Researcher: The target is an ArnR1-like winged helix-turn-helix domain-containing protein: MSGELHIIDNILKQSVTGWGNRDWIDILENILETCENGSLKTHVKYRCNLGSQKTAQYMQFLQNHDLVESVRSSSSKLQMFKTTKTGKRYVEAYKQIERIFKER

The starting minibinder is: NKEERDEAELKKLIKELAELAPLIPAKDIKLFFKAGLAHMKNFMKENADKGITFDDGFIAMTRFFKKMLELLKKRVEAEKAAQ

Modeller: All structures and binding effects here are computed predictions, not experimental results.

Researcher: What does E7W do in the binder's first helix?

Modeller: The starting design has no reliable placement on the target, so E7 has no assignable partners. The mutant ranks lower. Its placement is also uncertain, leaving the drop unexplained.

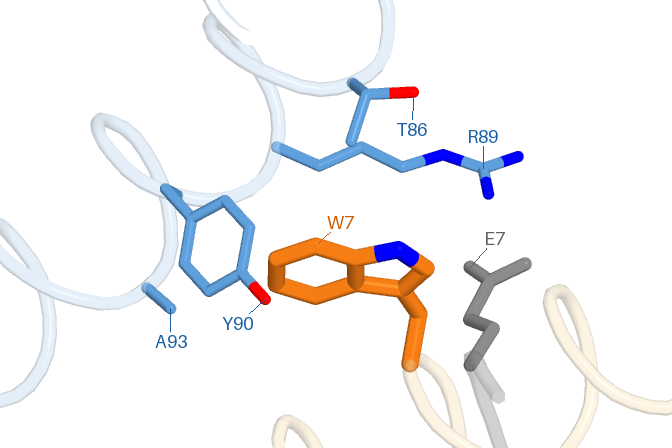
E7W near target T86, R89, Y90 and A93, with the old side chain gray, the new one orange and target residues blue. Here and below, any dashes link polar atoms that lie close in one sampled model; some don't hold up in repeat predictions, and the text doesn't count them.

Researcher: And F64Y, which adds a hydroxyl in helix 3?

Modeller: F64's contacts are likewise unknown. The swap is predicted to diminish binding, and it yields no dependable structure to show why.

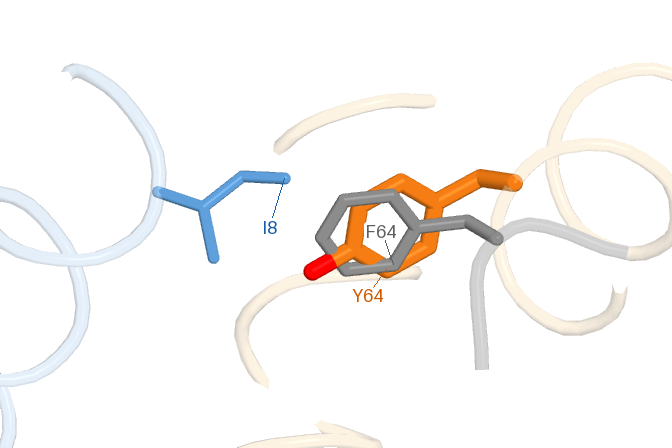
F64Y near target I8, with the old binder overlaid on the new pose.

Researcher: What about making a binder loop residue polar with I24Q?

Modeller: I cannot say what I24 touches in this parent. Glutamine is predicted to be deleterious, and the docking remains unsettled.

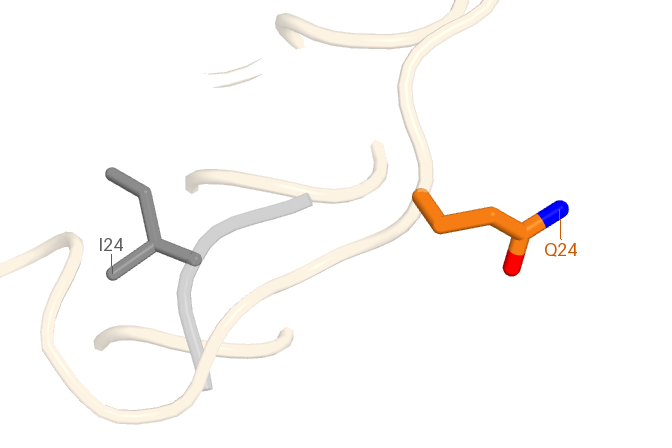
I24Q, with the old binder overlaid on the new pose.

Researcher: How does R75L fare in helix 3?

Modeller: With the arginine's partners undefined, the mutant ranks lower. It loses a positive charge, but the complex is too uncertain to tie that to a contact.

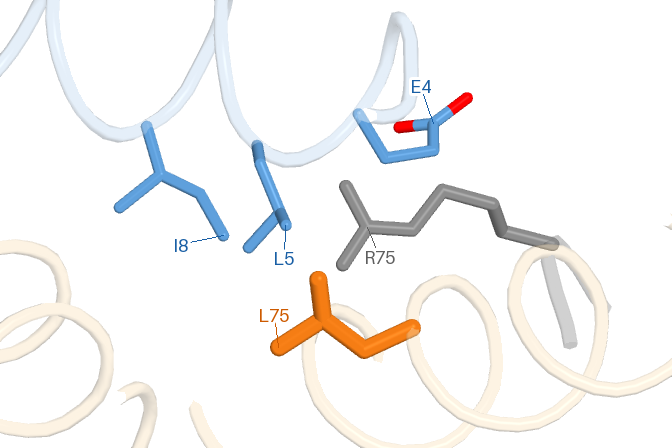
R75L near target E4, L5 and I8, with the old binder overlaid on the new pose.

Researcher: And F58V, in the same helix?

Modeller: F58 cannot be placed against the target either. This mutant is predicted to bind more weakly, again without a clear binding mode, so the starting design remains the parent.

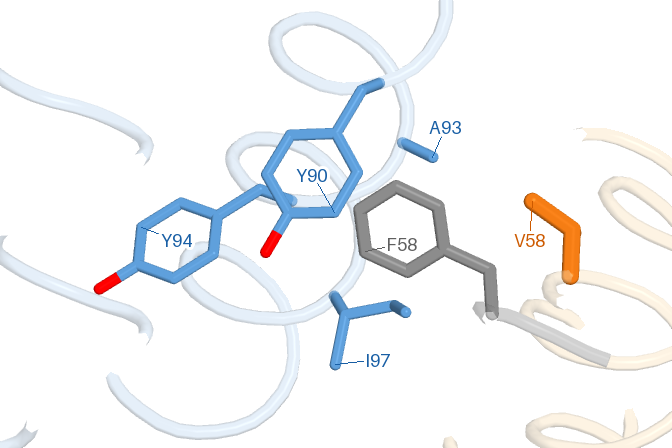
F58V beside target Y90, A93, Y94 and I97.

Researcher: What about F32V, in helix 2?

Modeller: F32 has no trustworthy contacts to compare. The mutant ranks far higher and becomes the parent. The binder now takes a defined position, with V32 resting against target F101. Perhaps phenylalanine is too bulky here, whereas valine keeps the site hydrophobic and lets the surfaces meet.

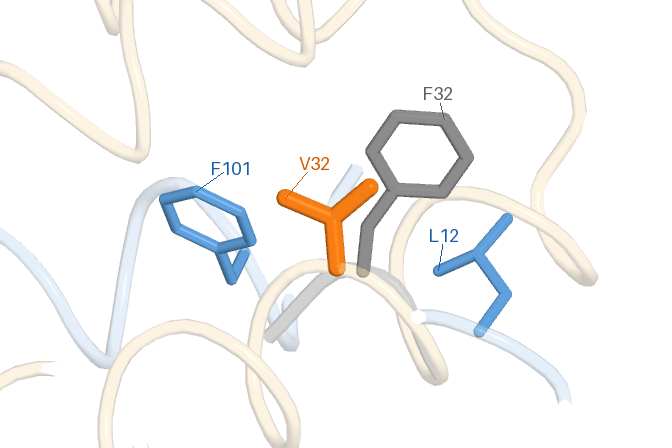
F32V beside target L12 and F101.

Researcher: With V32 in place, what does E7M do?

Modeller: E7 makes no consistent contact with the target in this parent. Methionine is predicted to diminish binding greatly. It finds no lasting partner either, while binder L17, L31 and F33 lose their respective contacts with target I100, V16 and Y94. The effect seems indirect, and contacts at position 7 do not explain it.

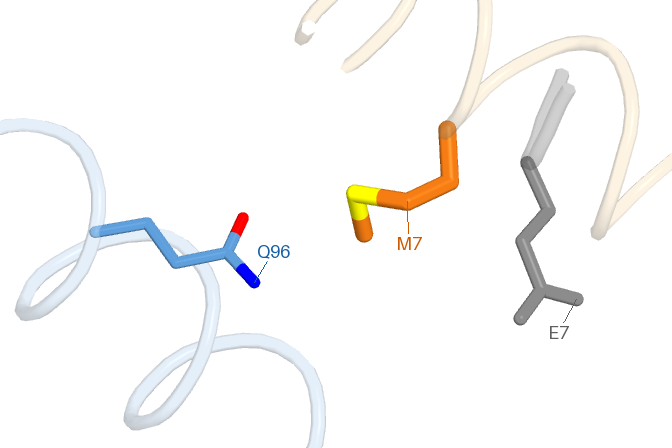
E7M near target Q96.

Researcher: What happens with A18L, further along helix 1?

Modeller: A18 sits against target I100. The mutant ranks far lower, and the binder no longer docks reliably. There is probably room for a methyl group here, but too little for leucine.

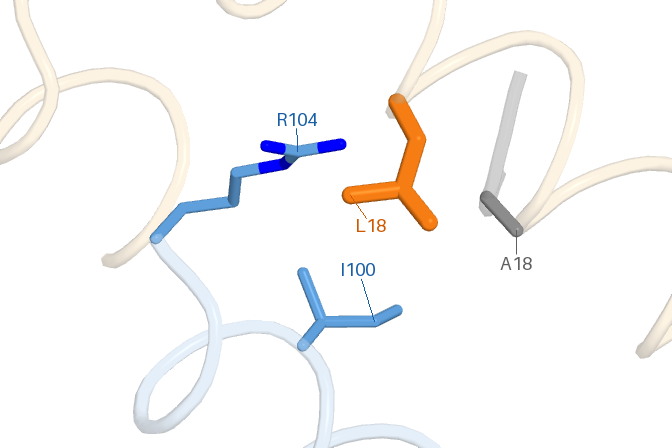
A18L beside target I100 and R104.

Researcher: And R75W?

Modeller: In this parent, R75 lies against target L5 and forms a salt bridge with target D9. Tryptophan is predicted to be strongly deleterious. It holds no stable contact, and the binder shifts. Binder F33 and M68 part from target E98 and I8, respectively, and binder L37 loses a backbone hydrogen bond to target W24. Neither tryptophan nor the earlier leucine can pair with an aspartate, which suggests that the charge matters.

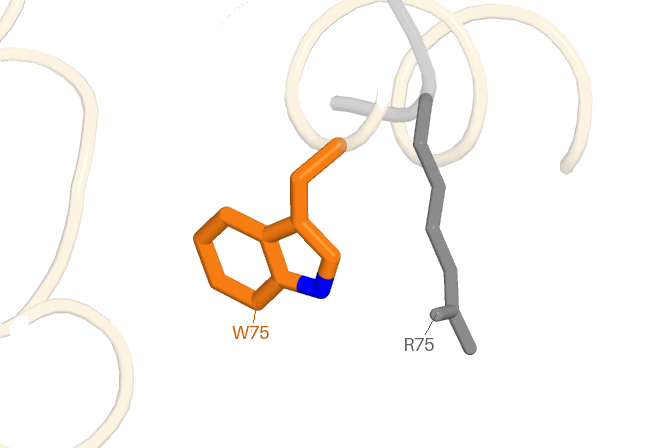
R75W, with the old binder overlaid on the new pose.

Researcher: What does removing a side chain with F58G do?

Modeller: F58 nestles among Y90, A93, Y94 and I97 on a target helix. The mutant is predicted to bind much more weakly, and its placement becomes uncertain. Glycine likely leaves that hydrophobic patch uncovered and may loosen binder helix 3. Valine's lower rank in the starting design also fits a need for a large side chain.

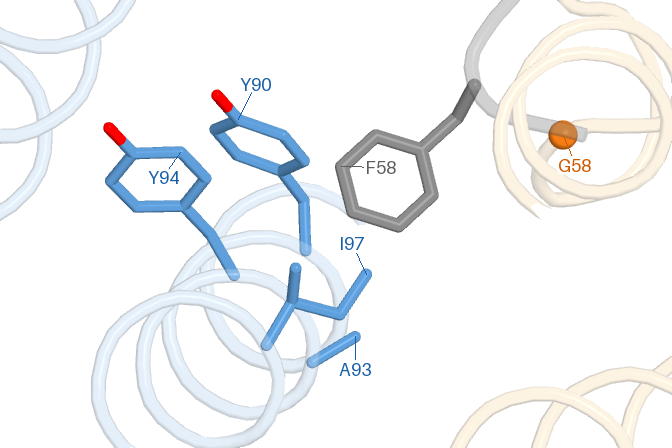
F58G overlaid on the parent's pose, beside target Y90, A93, Y94 and I97.

Researcher: How about I29L, in helix 2?

Modeller: I29 touches target F101 and R104. The swap is predicted to be about neutral and is not carried forward. Leucine reaches both residues, so its similar size and hydrophobicity apparently suffice in this parent.

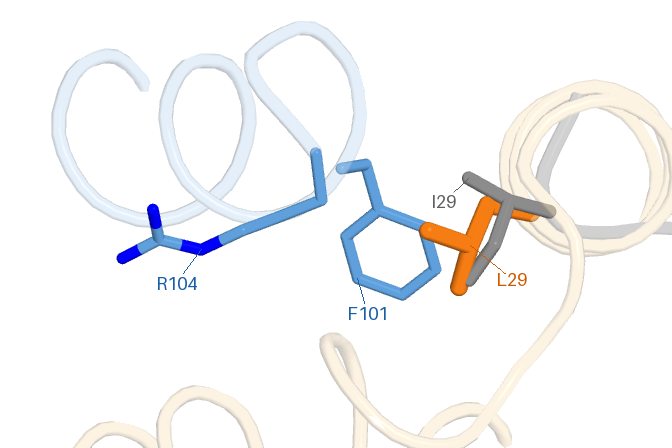
I29L beside target F101 and R104.

Researcher: And L37K, on the same helix?

Modeller: L37 leans on target D23 and I25 and makes that backbone hydrogen bond to W24. Lysine is predicted to boost binding, and this mutant becomes the parent. K37 still lies against D23 and I25, and adds salt bridges to target D23 and D26. Elsewhere, binder M44 meets target W24, while binder L31 leaves target V16. Lysine probably suits this acidic patch because its carbon chain preserves the packing while its tip offers the opposite charge.

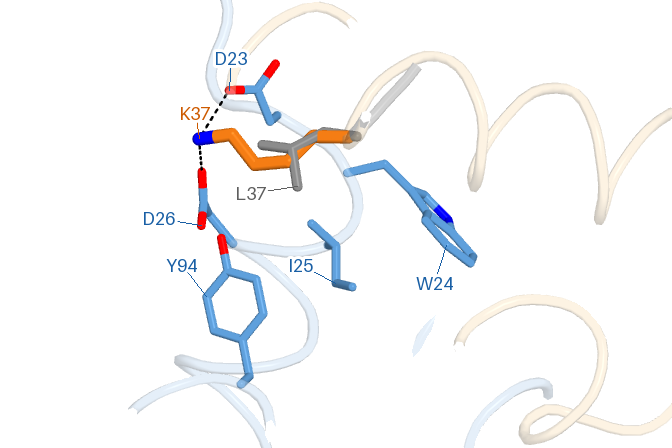
L37K among target D23, W24, I25, D26 and Y94.

Researcher: What does I29L do with K37 present?

Modeller: I29 still contacts target F101 and R104. This time the mutant ranks far lower, so isoleucine stays. L29 keeps F101 but loses R104, and the binder repositions. Binder L17 trades target I97 and I100 for F101, binder L10 and I14 pick up target A93 and Q96, and binder L31 loses target L12. Tolerance for leucine's different branching seems to depend on the rest of the binder, though the contacts do not show why K37 matters.

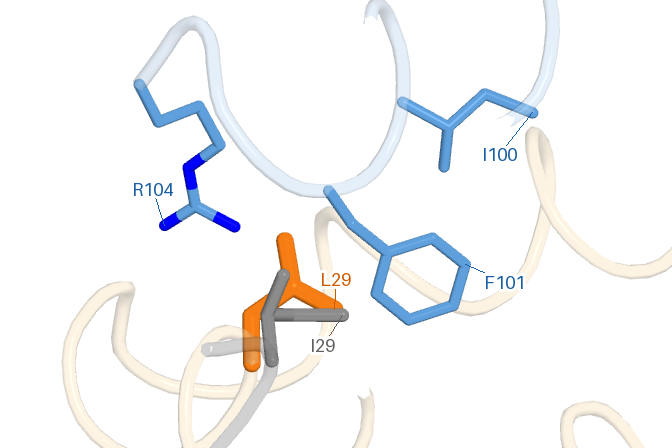
I29L near target I100, F101 and R104, with the old binder overlaid on the new pose.

Researcher: What about D55A, in helix 3?

Modeller: D55 rests against target Y90 and hydrogen-bonds to it. Alanine is predicted to be beneficial and is kept in the parent. A55 only grazes Y90, and binder F54 loses target L28, so contacts alone do not account for the gain. Possibly, shielding the aspartate from water costs more than its hydrogen bond returns, or alanine steadies the helix.

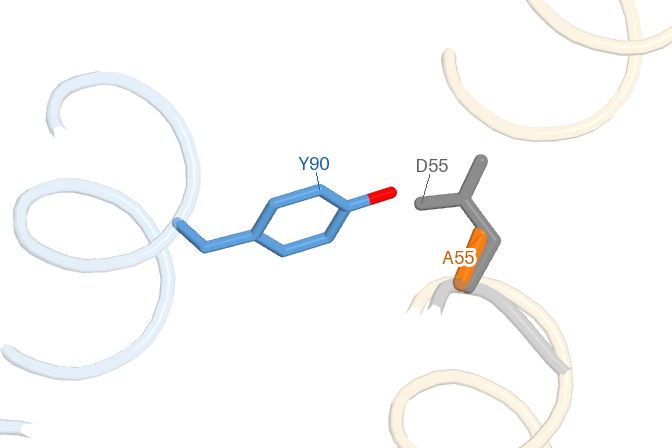
D55A beside target Y90.

Researcher: How does K34T compare, in helix 2?

Modeller: K34 touches target S15, W19 and D23, with a salt bridge to D23 and a hydrogen bond to the backbone of target N21. The mutant ranks about level, leaving the parent unchanged. Threonine retains only S15. The lost interactions may add little net benefit, perhaps because binder K37 already pairs with D23.

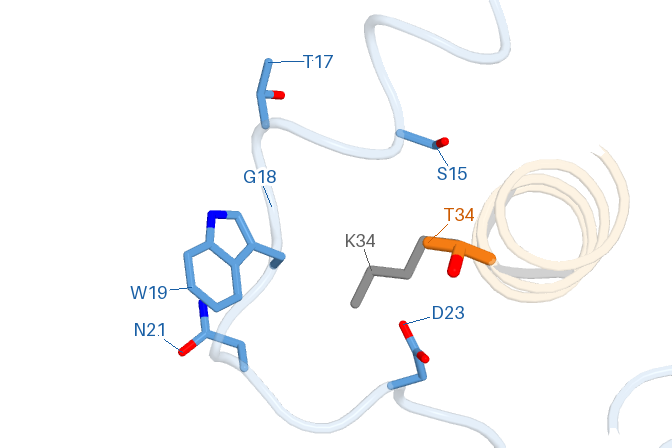
K34T near target S15, W19, N21 and D23.

Researcher: And L72K, in helix 3?

Modeller: L72 lies against target I8. The swap is predicted to be roughly neutral and is not kept. Lysine has no persistent partner, binder L31 loses target L12, and binder K34 stops packing against target S15 and W19. These contacts appear to be dispensable here.

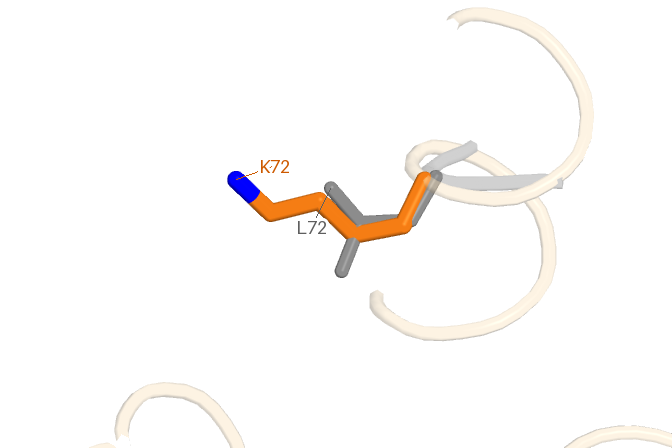
L72K, with the old binder overlaid on the new pose.

Researcher: Which design ranks highest overall?

Modeller: The one carrying F32V, L37K and D55A, which ranks far above the start and has a confidently predicted interface: NKEERDEAELKKLIKELAELAPLIPAKDIKLVFKAGKAHMKNFMKENADKGITFADGFIAMTRFFKKMLELLKKRVEAEKAAQ

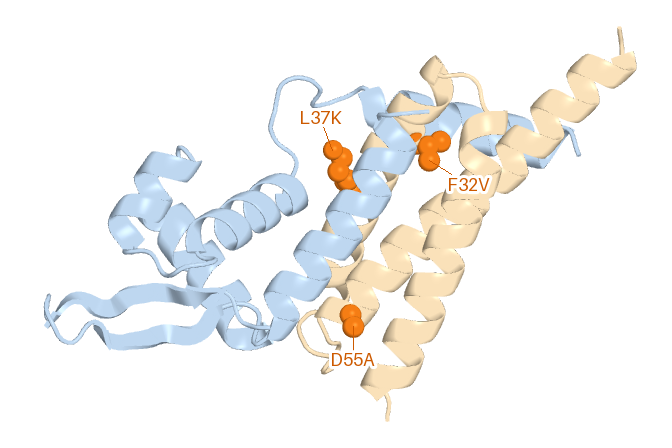
The final complex, with the target pale blue, the binder pale orange and the side chains from F32V, L37K and D55A as orange spheres.

Researcher: So what does this target want from a binder?

Modeller: The predictions favor hydrophobic cover for the target helix running from Y90 to F101. Binder I14, L17, F33 and F65 contribute to it, and size matters at the positions varied: a large ring at 58, a compact valine at 32 and a small alanine at 18. Isoleucine is the safer choice at 29. Binder M40, M44 and M61 extend the cover to target W24 and I25, though no swap tests them.

Around that core, the predictions favor positive charges facing target aspartates, with binder K37 at D23 and D26 and binder R75 at D9. They prefer alanine to aspartate at binder position 55, and glutamate at 7, which forms a salt bridge with target R89 in the final design. Binder positions 34 and 72 look more forgiving. The predictions argue against shrinking 58, adding bulk at 18 or 32, or putting hydrophobic residues at 7 or 75.